Student: Which surface does this minibinder cover on its target, an ABC transporter substrate-binding protein from Motilimonas?

The target sequence is MMRLFCVLLFLITGVSHANEVKQYTDPYALIEEVAGQAFARVKNEREQMLDDPAYADQVVKDELLPYVDTRYAAYKVIGPTLRDMSKAQRDRFADAFKEHMIQTYSNVLFKYDQQTLQFAKKVKLGTQRVIDIPVHFVQAGQPDIKVTFKLRKNKKTSVWLVFDVVAEGVSLLDTKKSELAGLIRSKGIDEVTLMLEQKNAETRPVSKTN

The starting binder is DREQMMRLLDQQEAAQAALFQLFIALMRELREYAERNGMSPEMFERMQDALRELLKEMMKALQRAFGRMAERMDEEEQ

Predicted starting complex, target first:
């Protein structure tokens, strides 16, 4: 009886779908497999994500975050100010920015559970360390959305990570830079980091409908 | 102070999202128009590209306006 209860508790916690983080040396395989797994999980777990913001955050952490170069993205957002920051300031901002991005994407990810992905033809890789992979998001009765994933390869490990997403010519990385760069210049990096940490700690409402 | 930064960030995020939603709606209307009137595939693509350029220009203008608001924030508080 106690053994059955322990097994049920493990099944109820749902950690059986915790992904082993795969390291991709093929950026096309990364996009196809990661996007495929993310869409499948969102479709299956949409209601739980809508009912629980922390669960939605965990889906992003499990399915997307391991394949995103969040530190590189954070440094691009900081821009030239990076030279004047200590390692501790850089690390603290990068952590706050990463959490901000998790929450931003978890709030919208379930809205895109009805699309199919159409991948562009694979281009032979030479010595490139940065590549653009175009993908069309297709839904019947809706316009196609052109999305380009921008990936970079780690020189030492040959592992590829996503560092930007460009939707219809609008870069999400540049958009985040525009949101934060003026604040960093006027308030300084420490105050903006504290602001992001405070925003990350706010209780978020449950997504009920729509 | 930090609450004001959070409000400005939220406002910019909402405005950018609204602009993108407007672009999607215009793309839908363009598609329906092209289908009803037999627009050539080449003309349809050119019109879509024009809307994409307009989206990018309007997004930059919006982002510049919010950047100016962010730069002036300290002077208005105290």
């Amino acid at each position: 009886m106690m053994r059955l209860f322990c097994v049920l508790l493990f099944l109820i916690t749902g950690v059986s779908h915790a992904n082993e983080v795969k390291q991709y040396t093929d950026p096309y395989a990364l996009i196809e497999e990661v996007a495929g797994q993310a869409f499948a999980r969102v479709k299956n777990e949409r209601e739980q994500m809508l009912d629980d913001p922390a669960y939605a955050d965990q889906v992003v952490k499990d399915e997307l975050l391991p394949y995103v170069d969040t530190r590189y993205a954070a440094y691009k957002v900081i821009g030239p100010t990076l030279r004047d920051m200590s390692k501790a300031q850089r690390d603290r901002f990068a952590d706050a920015f990463k959490e901000h991005m998790i929450q931003t994407y978890s709030n919208v990810l379930f809205k895109y559970d009805q699309q199919t992905l159409q991948f562009a033809k694979k281009v032979k890789l030479g010595t490139q360390r940065v590549i653009d992979i175009p993908v069309h998001f297709v839904q019947a009765g809706q316009p196609d959305i052109k999305v380009t994933f921008k990936l970079r390869k780690n020189k030492k490990t040959s592992v590829w990570l996503v560092f930007d997403v460009v939707a219809e010519g609008v870069s999400l990385l540049d958009t985040k830079k525009s949101e934060l760069a003026g604040l960093i210049r006027s308030k300084g990096i420490d105050e903006v980091t504290l602001m992001l940490e405070q925003k990350n700690a706010e209780t978020r409402p449950v997504s009920k409908t729509n | 102070d930090r609450e004001q930064m959070m409000r400005l960030l939220d406002q910019q995020e909402a405005a950018q999202a609204a602009l993108f939603q407007l672009f999607i709606a215009l793309m839908r209307e363009l598609r329906e128009y092209a289908e009803r009137n037999g627009m050539s595939p080449e003309m349809f693509e050119r019109m879509q590209d024009a809307l994409r350029e307009l989206l990018k220009e309007m997004m930059k203008a919006l982002q510049r306006a919010f950047g100016r608001m962010a730069e002036r924030m300290d002077e208005e508080e105290q």

Tutor: Its two helices cover a mostly helical stretch of the target, from Thr175 to Glu202, where charged residues surround Leu183 and Met195. They also reach the loops around Pro143 and Glu168. All structures and outcomes here come from computation, and no affinity has been measured.

Student: What happens with Leu9→Tyr + Phe23→Lys + Met27→Gly + Leu55→Asn in the binder?

Tutor: Predicted affinity falls sharply. Tyr9 adds hydrogen bonds to the target's His100, Lys176 and Glu179, but binder Gln12 and Glu13 lose theirs. Lys23 gains a salt bridge to Glu168, while Gly27 almost lets go of Pro143, and Asn55 trades packing on Val170 for a hydrogen bond to Glu168's backbone. The new polar contacts may not repay the lost packing.

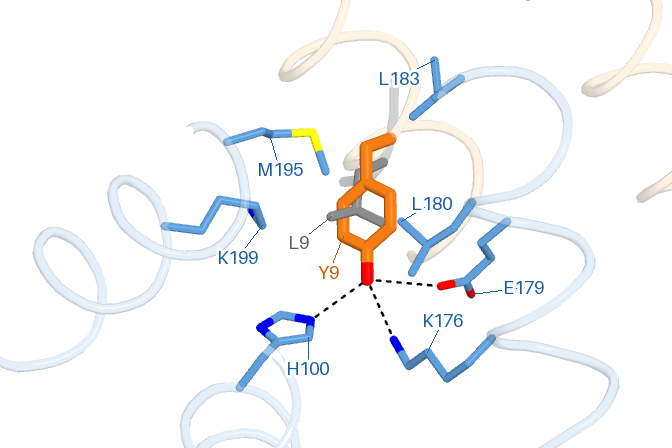
Leu9→Tyr near His100, Lys176 and Glu179, with the old side chain gray, the new one orange and target residues blue. Dashes in these pictures mark polar contacts in a single prediction; the text counts only contacts that most of the models share.

Student: Back on the starting binder, what about Ile24→Leu + Arg28→Tyr + Arg31→Trp?

Tutor: Predicted affinity rises, making this the best design so far. Arg31 has no steady contact, whereas Trp31 lies against the target's Gly141, Gln142 and Pro143. Tyr28 keeps Pro143 but loses the hydrogen bond to Gln142, and Leu24 keeps Ile145 but leaves Pro143. A broad ring plausibly suits this proline-containing loop, though the swaps share the credit.

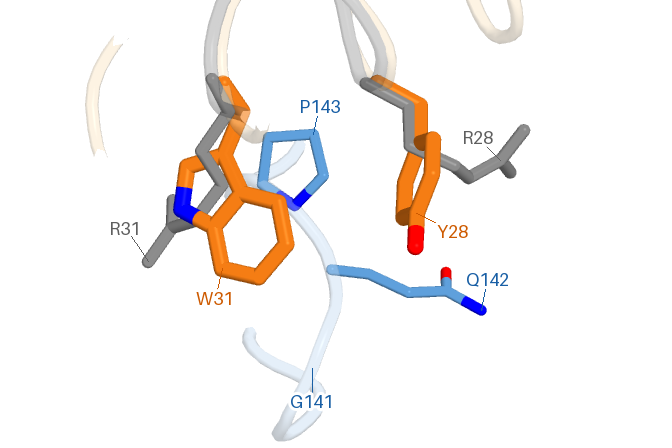
Arg31→Trp and Arg28→Tyr beside target Gly141, Gln142 and Pro143.

Student: And adding Glu3→Arg + Met6→Ile + Gln16→Glu + Phe23→His?

Tutor: It is predicted to bind more tightly and becomes the best design so far. Glu3 only grazes the target, but Arg3 forms a salt bridge with its Glu202. Ile6 leaves Glu202 while keeping Met195, Gln198 and Lys199, and His23 adds a hydrogen bond to Glu168. These may outweigh Glu16, which replaces a hydrogen bond to Glu179 with an awkward meeting of like charges.

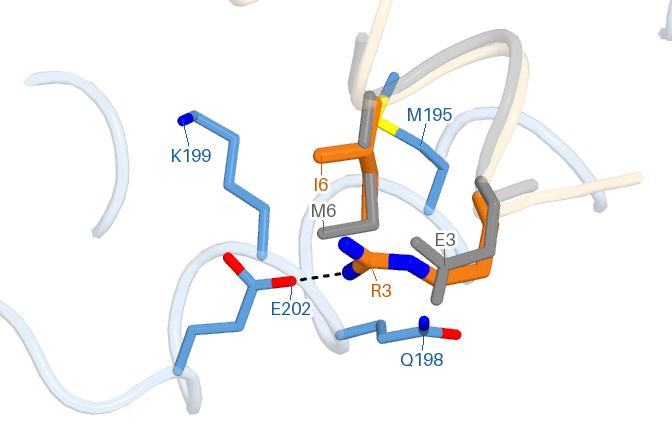
Met6→Ile and Glu3→Arg with target Met195, Gln198, Lys199 and Glu202.

Student: From that design, how does Met5→Ile + Phe20→Val + Asp74→Glu fare?

Tutor: It underperforms in silico, so the swaps are dropped. Ile5 still touches the target's Leu183, Lys187 and Met195 but not Glu191, and Val20 loses the phenylalanine's packing on Ala167 and Glu168. Glu74 rests on Ser186 as before. Shorter reach at 5 and 20 is a likely cost.

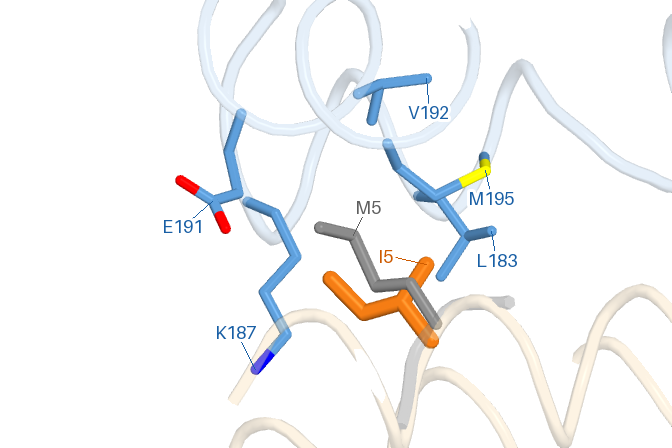
Met5→Ile among target Leu183, Lys187, Glu191 and Met195.

Student: What does Arg3→Lys + Ile6→Asn + His23→Arg do?

Tutor: Predicted affinity decreases greatly. Lys3 fails to keep the salt bridge to the target's Glu202. Asn6 hydrogen-bonds there instead, but gives up Gln198 and puts a polar group against Met195. Arg23 turns the hydrogen bond with Glu168 into a salt bridge, while binder Arg52 comes off Lys146. The altered fit at 3 and 6 may matter more than the new charge pair.

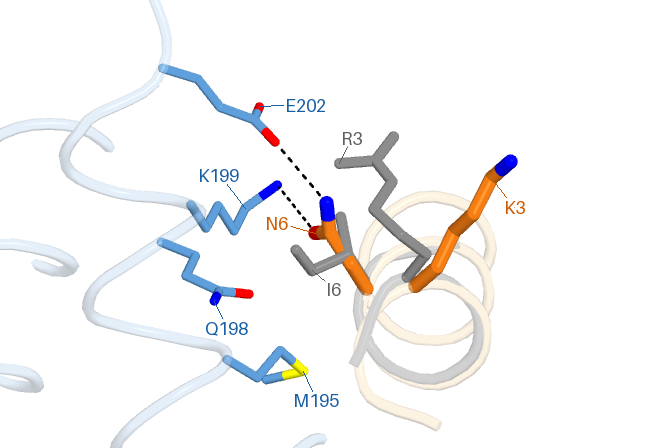
Ile6→Asn and Arg3→Lys near target Met195, Lys199 and Glu202.

Student: How about Glu13→Tyr + Ala70→Thr + Glu77→Asp?

Tutor: The calculation disfavors it. Glu13 hydrogen-bonds to the target's His100 and pairs with Lys176, whereas Tyr13 merely leans on Thr104. Thr70 keeps Leu183 but loses Gly182 and the backbone hydrogen bond to Ser186, perhaps because it is too bulky to sit as close as alanine. Binder Glu71 also parts from Arg185, although Asp77 still pairs with Lys187.

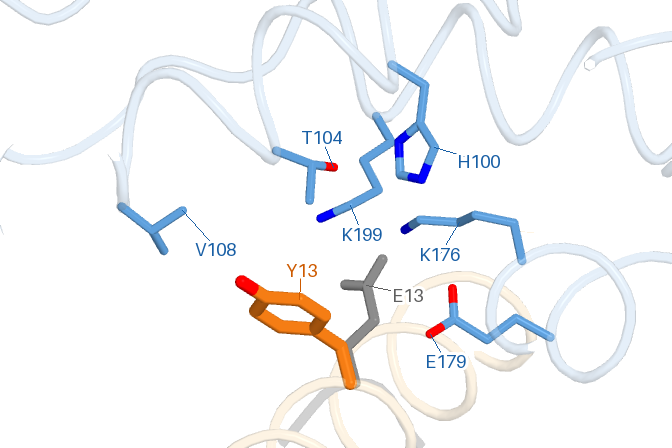
Glu13→Tyr with target His100, Thr104, Lys176 and Glu179.

Student: And Arg2→Lys + Ile6→Lys + Gln63→Arg + Glu71→Gln?

Tutor: This design is predicted to bind far more weakly. Lys2 loses the salt bridge to the target's Glu191, and Lys6 abandons the packing around Met195 to pair with Glu202. Arg63 keeps a hydrogen bond to Thr175 but not Ser178, and neutral Gln71 releases Arg185. The binder also shifts and its Ala70 loses contact, so the damage seems to spread across both helices.

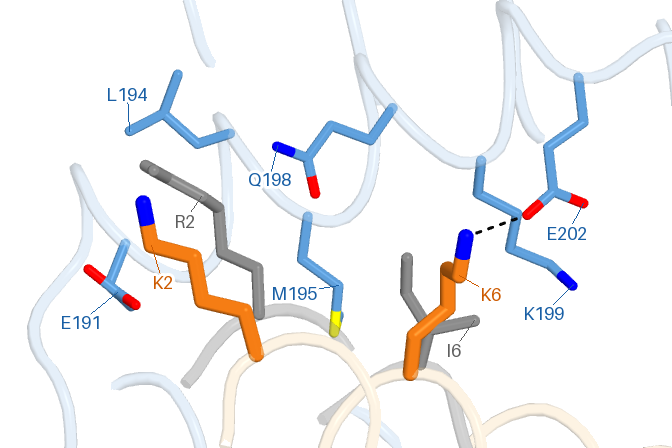
Ile6→Lys and Arg2→Lys near target Glu191, Met195 and Glu202.

Student: What comes of Glu13→Trp + Trp31→Val + Met59→Lys?

Tutor: Predicted affinity drops steeply. No reliable binding arrangement emerges, so I can only reason from what is removed: Glu13's links to the target's His100 and Lys176, Trp31's cover over the Pro143 loop, and Met59's hydrophobic contact with Val170. Any of these could matter.

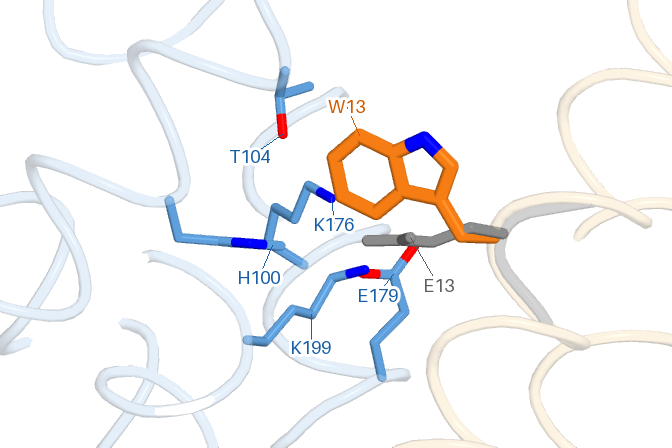
Glu13→Trp, laid onto the earlier design's pose, near target His100 and Lys176.

Student: What about Phe20→Met + Asp74→Gln + Glu77→Asp?

Tutor: Predicted affinity is essentially unchanged, and the best design so far stays. Met20 keeps the target's Glu168 and exchanges Ala167 for Val170. Gln74 still touches Ser186, and Asp77 still pairs with Lys187. Since methionine holds contact where valine loses it, position 20 may need hydrophobic reach more than a ring.

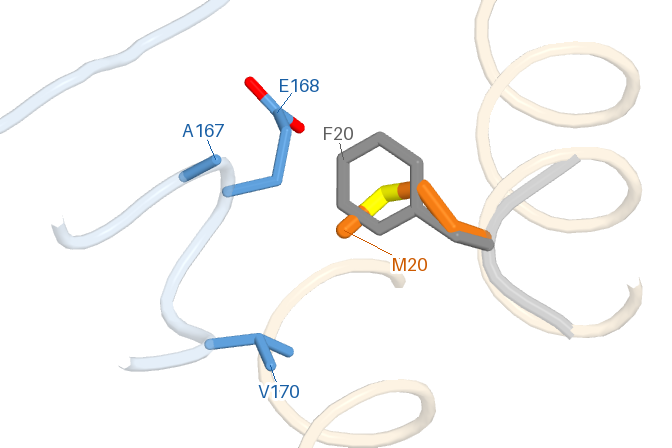
Phe20→Met beside target Ala167, Glu168 and Val170.

Student: How does Arg2→Phe + Ile6→Leu + Glu16→Gln + Arg52→Phe do?

Tutor: It is strongly disfavored by the calculation, which cannot place the binder with confidence. The phenylalanines cannot make the salt bridges from Arg2 to the target's Glu191 and from Arg52 to Glu168. That is a plausible cause, since Leu6 stays hydrophobic and Gln16 restores the starting residue, but no swap is isolated.

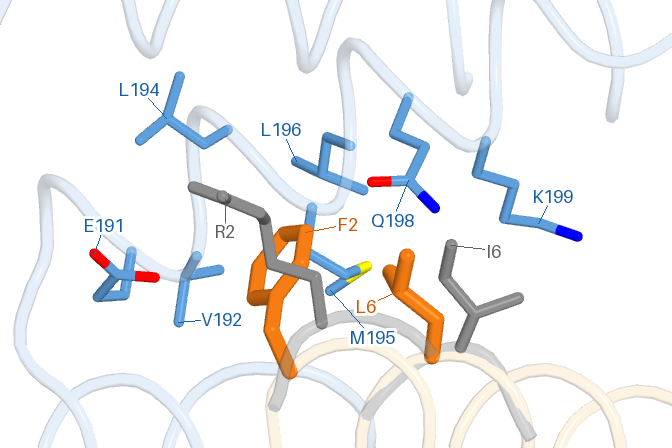
Arg2→Phe and Ile6→Leu, laid onto the earlier design's pose, near target Glu191, Met195 and Lys199.

Student: And Gln21→Ser + His23→Lys + Tyr28→Ile + Glu71→Thr?

Tutor: Predicted affinity falls. Thr71 loses the salt bridge to the target's Arg185, and Lys23 pairs with Glu168 but lacks histidine's packing. Ile28 settles on Pro143, which Tyr28 by now only brushes, yet binder Trp31 slips off Gln142. Position 21 has no steady contact either way, so the cost probably lies in the other changes.

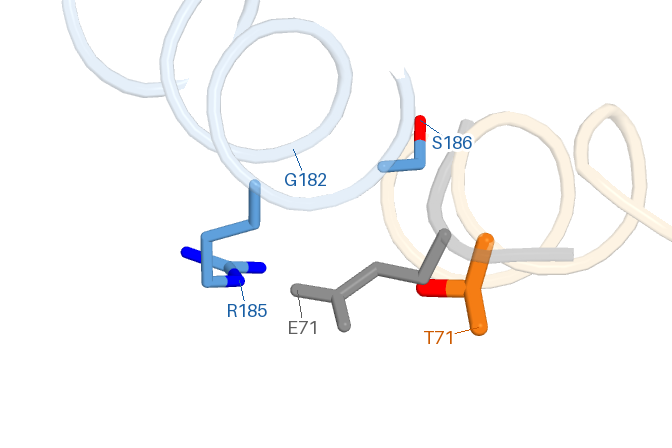
Glu71→Thr beside target Gly182, Arg185 and Ser186.

Student: What is the result of Asp10→Glu + Tyr28→Leu + Arg52→Gln + Lys56→Ser?

Tutor: It underperforms badly in silico, with no dependable model of the complex. Before the swaps, Asp10 pairs with the target's Lys199, Arg52 pairs with Glu168 and lies on Lys146, and Lys56 rests on Gly169. Replacing Arg52 has again coincided with an uncertain placement, which suggests it is an anchor without proving it.

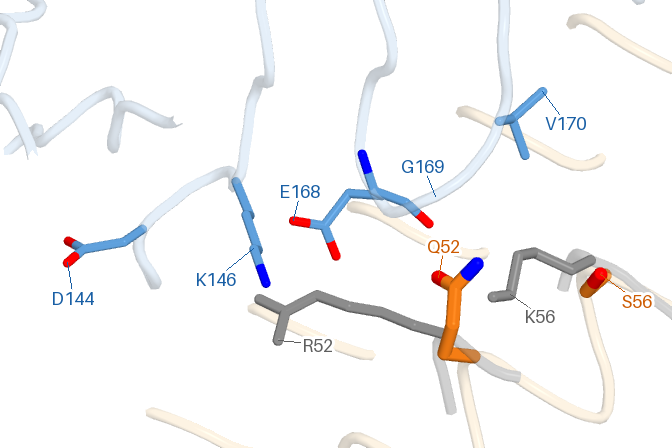
Arg52→Gln and Lys56→Ser, laid onto the earlier design's pose, near target Lys146, Glu168 and Gly169.

Student: What about Phe20→Asp + His23→Phe + Met27→Gln?

Tutor: Predicted affinity decreases sharply, and the binder's position is uncertain. Asp20 would put a negative charge where phenylalanine packs on the target's Ala167 and acidic Glu168, while Phe23 cannot make histidine's hydrogen bond. Earlier designs sit well with Phe23, and Met27 makes little contact, so Asp20 is the likeliest cause.

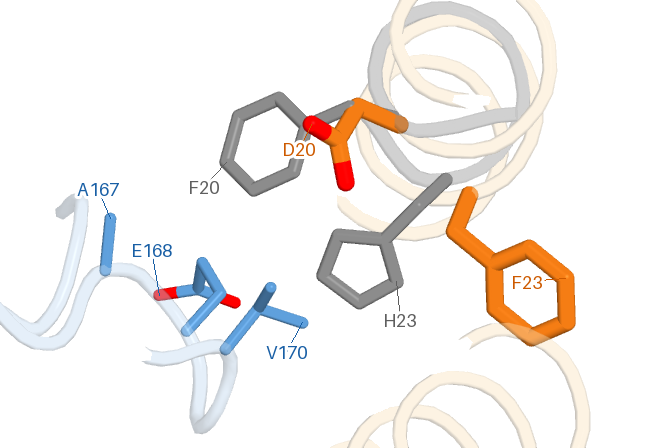
Phe20→Asp and His23→Phe, laid onto the earlier design's pose, beside target Ala167, Glu168 and Val170.

Student: How does Gln12→Tyr + Glu13→Asp + Glu77→Asp compare?

Tutor: It is predicted to bind much more weakly. Tyr12 loses the hydrogen bond to the target's Ser178, and the shorter Asp13 keeps Lys176 but misses His100. Binder Phe66 gains packing on Glu179 and Leu183, while Ala70 comes off Gly182 and Leu183. Asp77 keeps its salt bridge and appears tolerated earlier, which points toward 12 and 13.

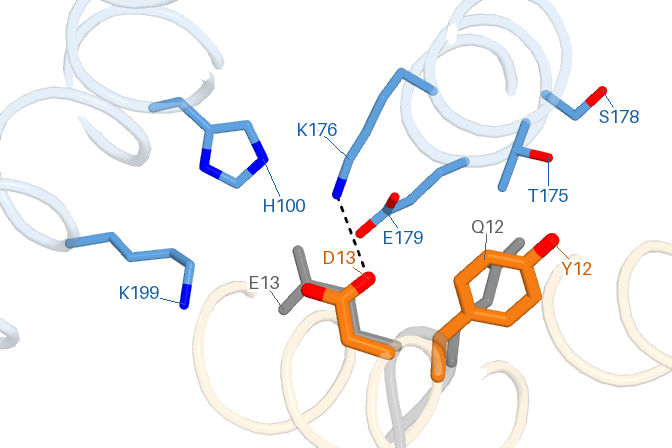
Glu13→Asp and Gln12→Tyr with target His100, Lys176, Ser178 and Glu179.

Student: And Met5→Phe + Gln12→Tyr + Met27→His?

Tutor: The calculation disfavors this design. Phe5 keeps the target's Leu183 and Lys187 but loses Glu191 and Met195, and binder Leu9 leaves Met195 too. Tyr12 again lacks the bond to Ser178. His27 gains packing on Pro143 and a hydrogen bond to Glu168, apparently too little to compensate. Flexible methionine may fit position 5 better than either a ring or a branch.

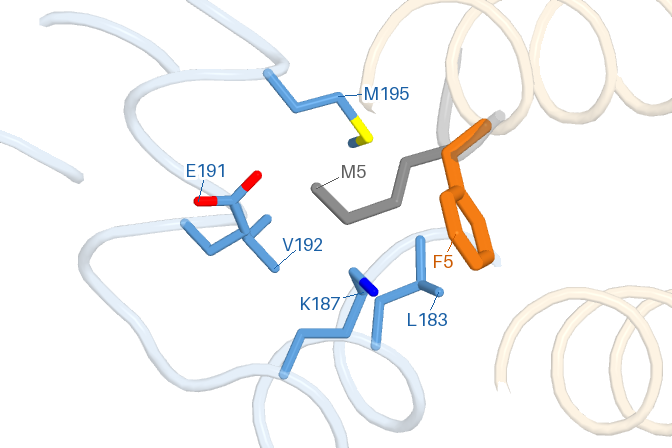
Met5→Phe among target Leu183, Lys187, Glu191 and Met195.

Student: What does Arg2→Val + Met73→Leu + Asp74→Ala give?

Tutor: Predicted affinity holds about level, so these swaps are not kept. Val2 loses the salt bridge to the target's Glu191 but packs on Leu194, Met195 and now Gln198. Leu73 only skims Lys187, and Ala74 still touches Ser186. Arg2's charge therefore looks dispensable, perhaps provided the packing survives.

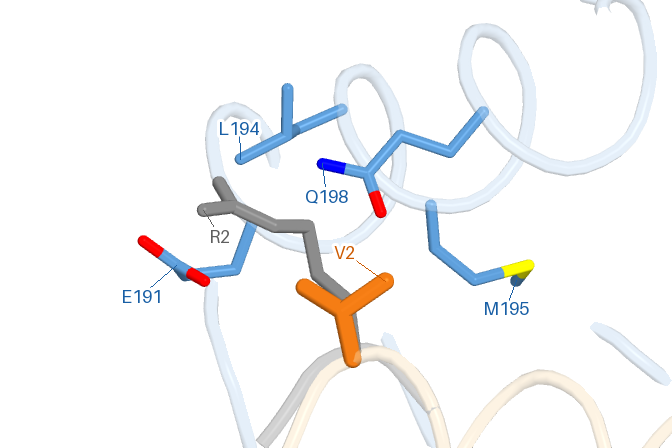
Arg2→Val with target Glu191, Leu194, Met195 and Gln198.

Student: Which design is best overall?

Tutor: The one combining Ile24→Leu + Arg28→Tyr + Arg31→Trp with Glu3→Arg + Met6→Ile + Gln16→Glu + Phe23→His. It outperforms the start in silico, with a confidently modelled interface.

Its sequence is DRRQMIRLLDQQEAAEAALFQLHLALMYELWEYAERNGMSPEMFERMQDALRELLKEMMKALQRAFGRMAERMDEEEQ

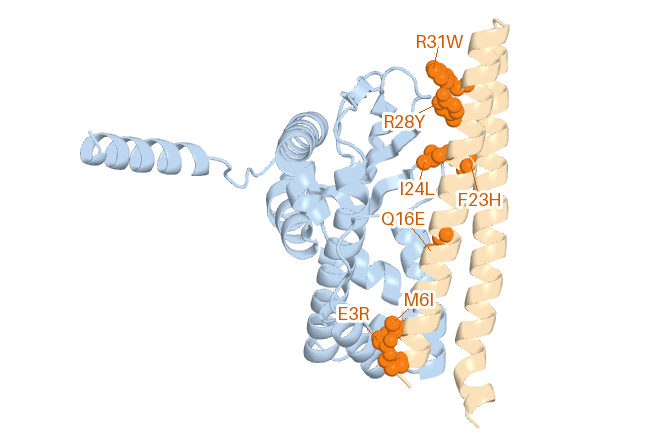
The whole final complex, with the target pale blue, the binder pale orange and side chains that differ from the start as orange spheres.

Student: So what does this target want from a binder?

Tutor: The swaps come in groups, so each preference is an inference. The predictions favor hydrophobic binder residues Met5, Ile6 and Leu9 around the target's Met195, and small Ala70 against Gly182. At the loops, they favor Trp31 on Pro143, phenylalanine or methionine at 20, and Leu55 and Met59 on Val170.

Among polar contacts, they favor Arg3 to Glu202, Gln12 to Ser178, Glu13 to His100 and Lys176, His23 and Arg52 to Glu168, and Glu71 to Arg185. Positions 74 and 77 look more forgiving. They argue against polar residues at 6, short or acidic ones at 20, aromatic rings at 5, 12 or 13, and giving up packing simply to gain a hydrogen bond or salt bridge.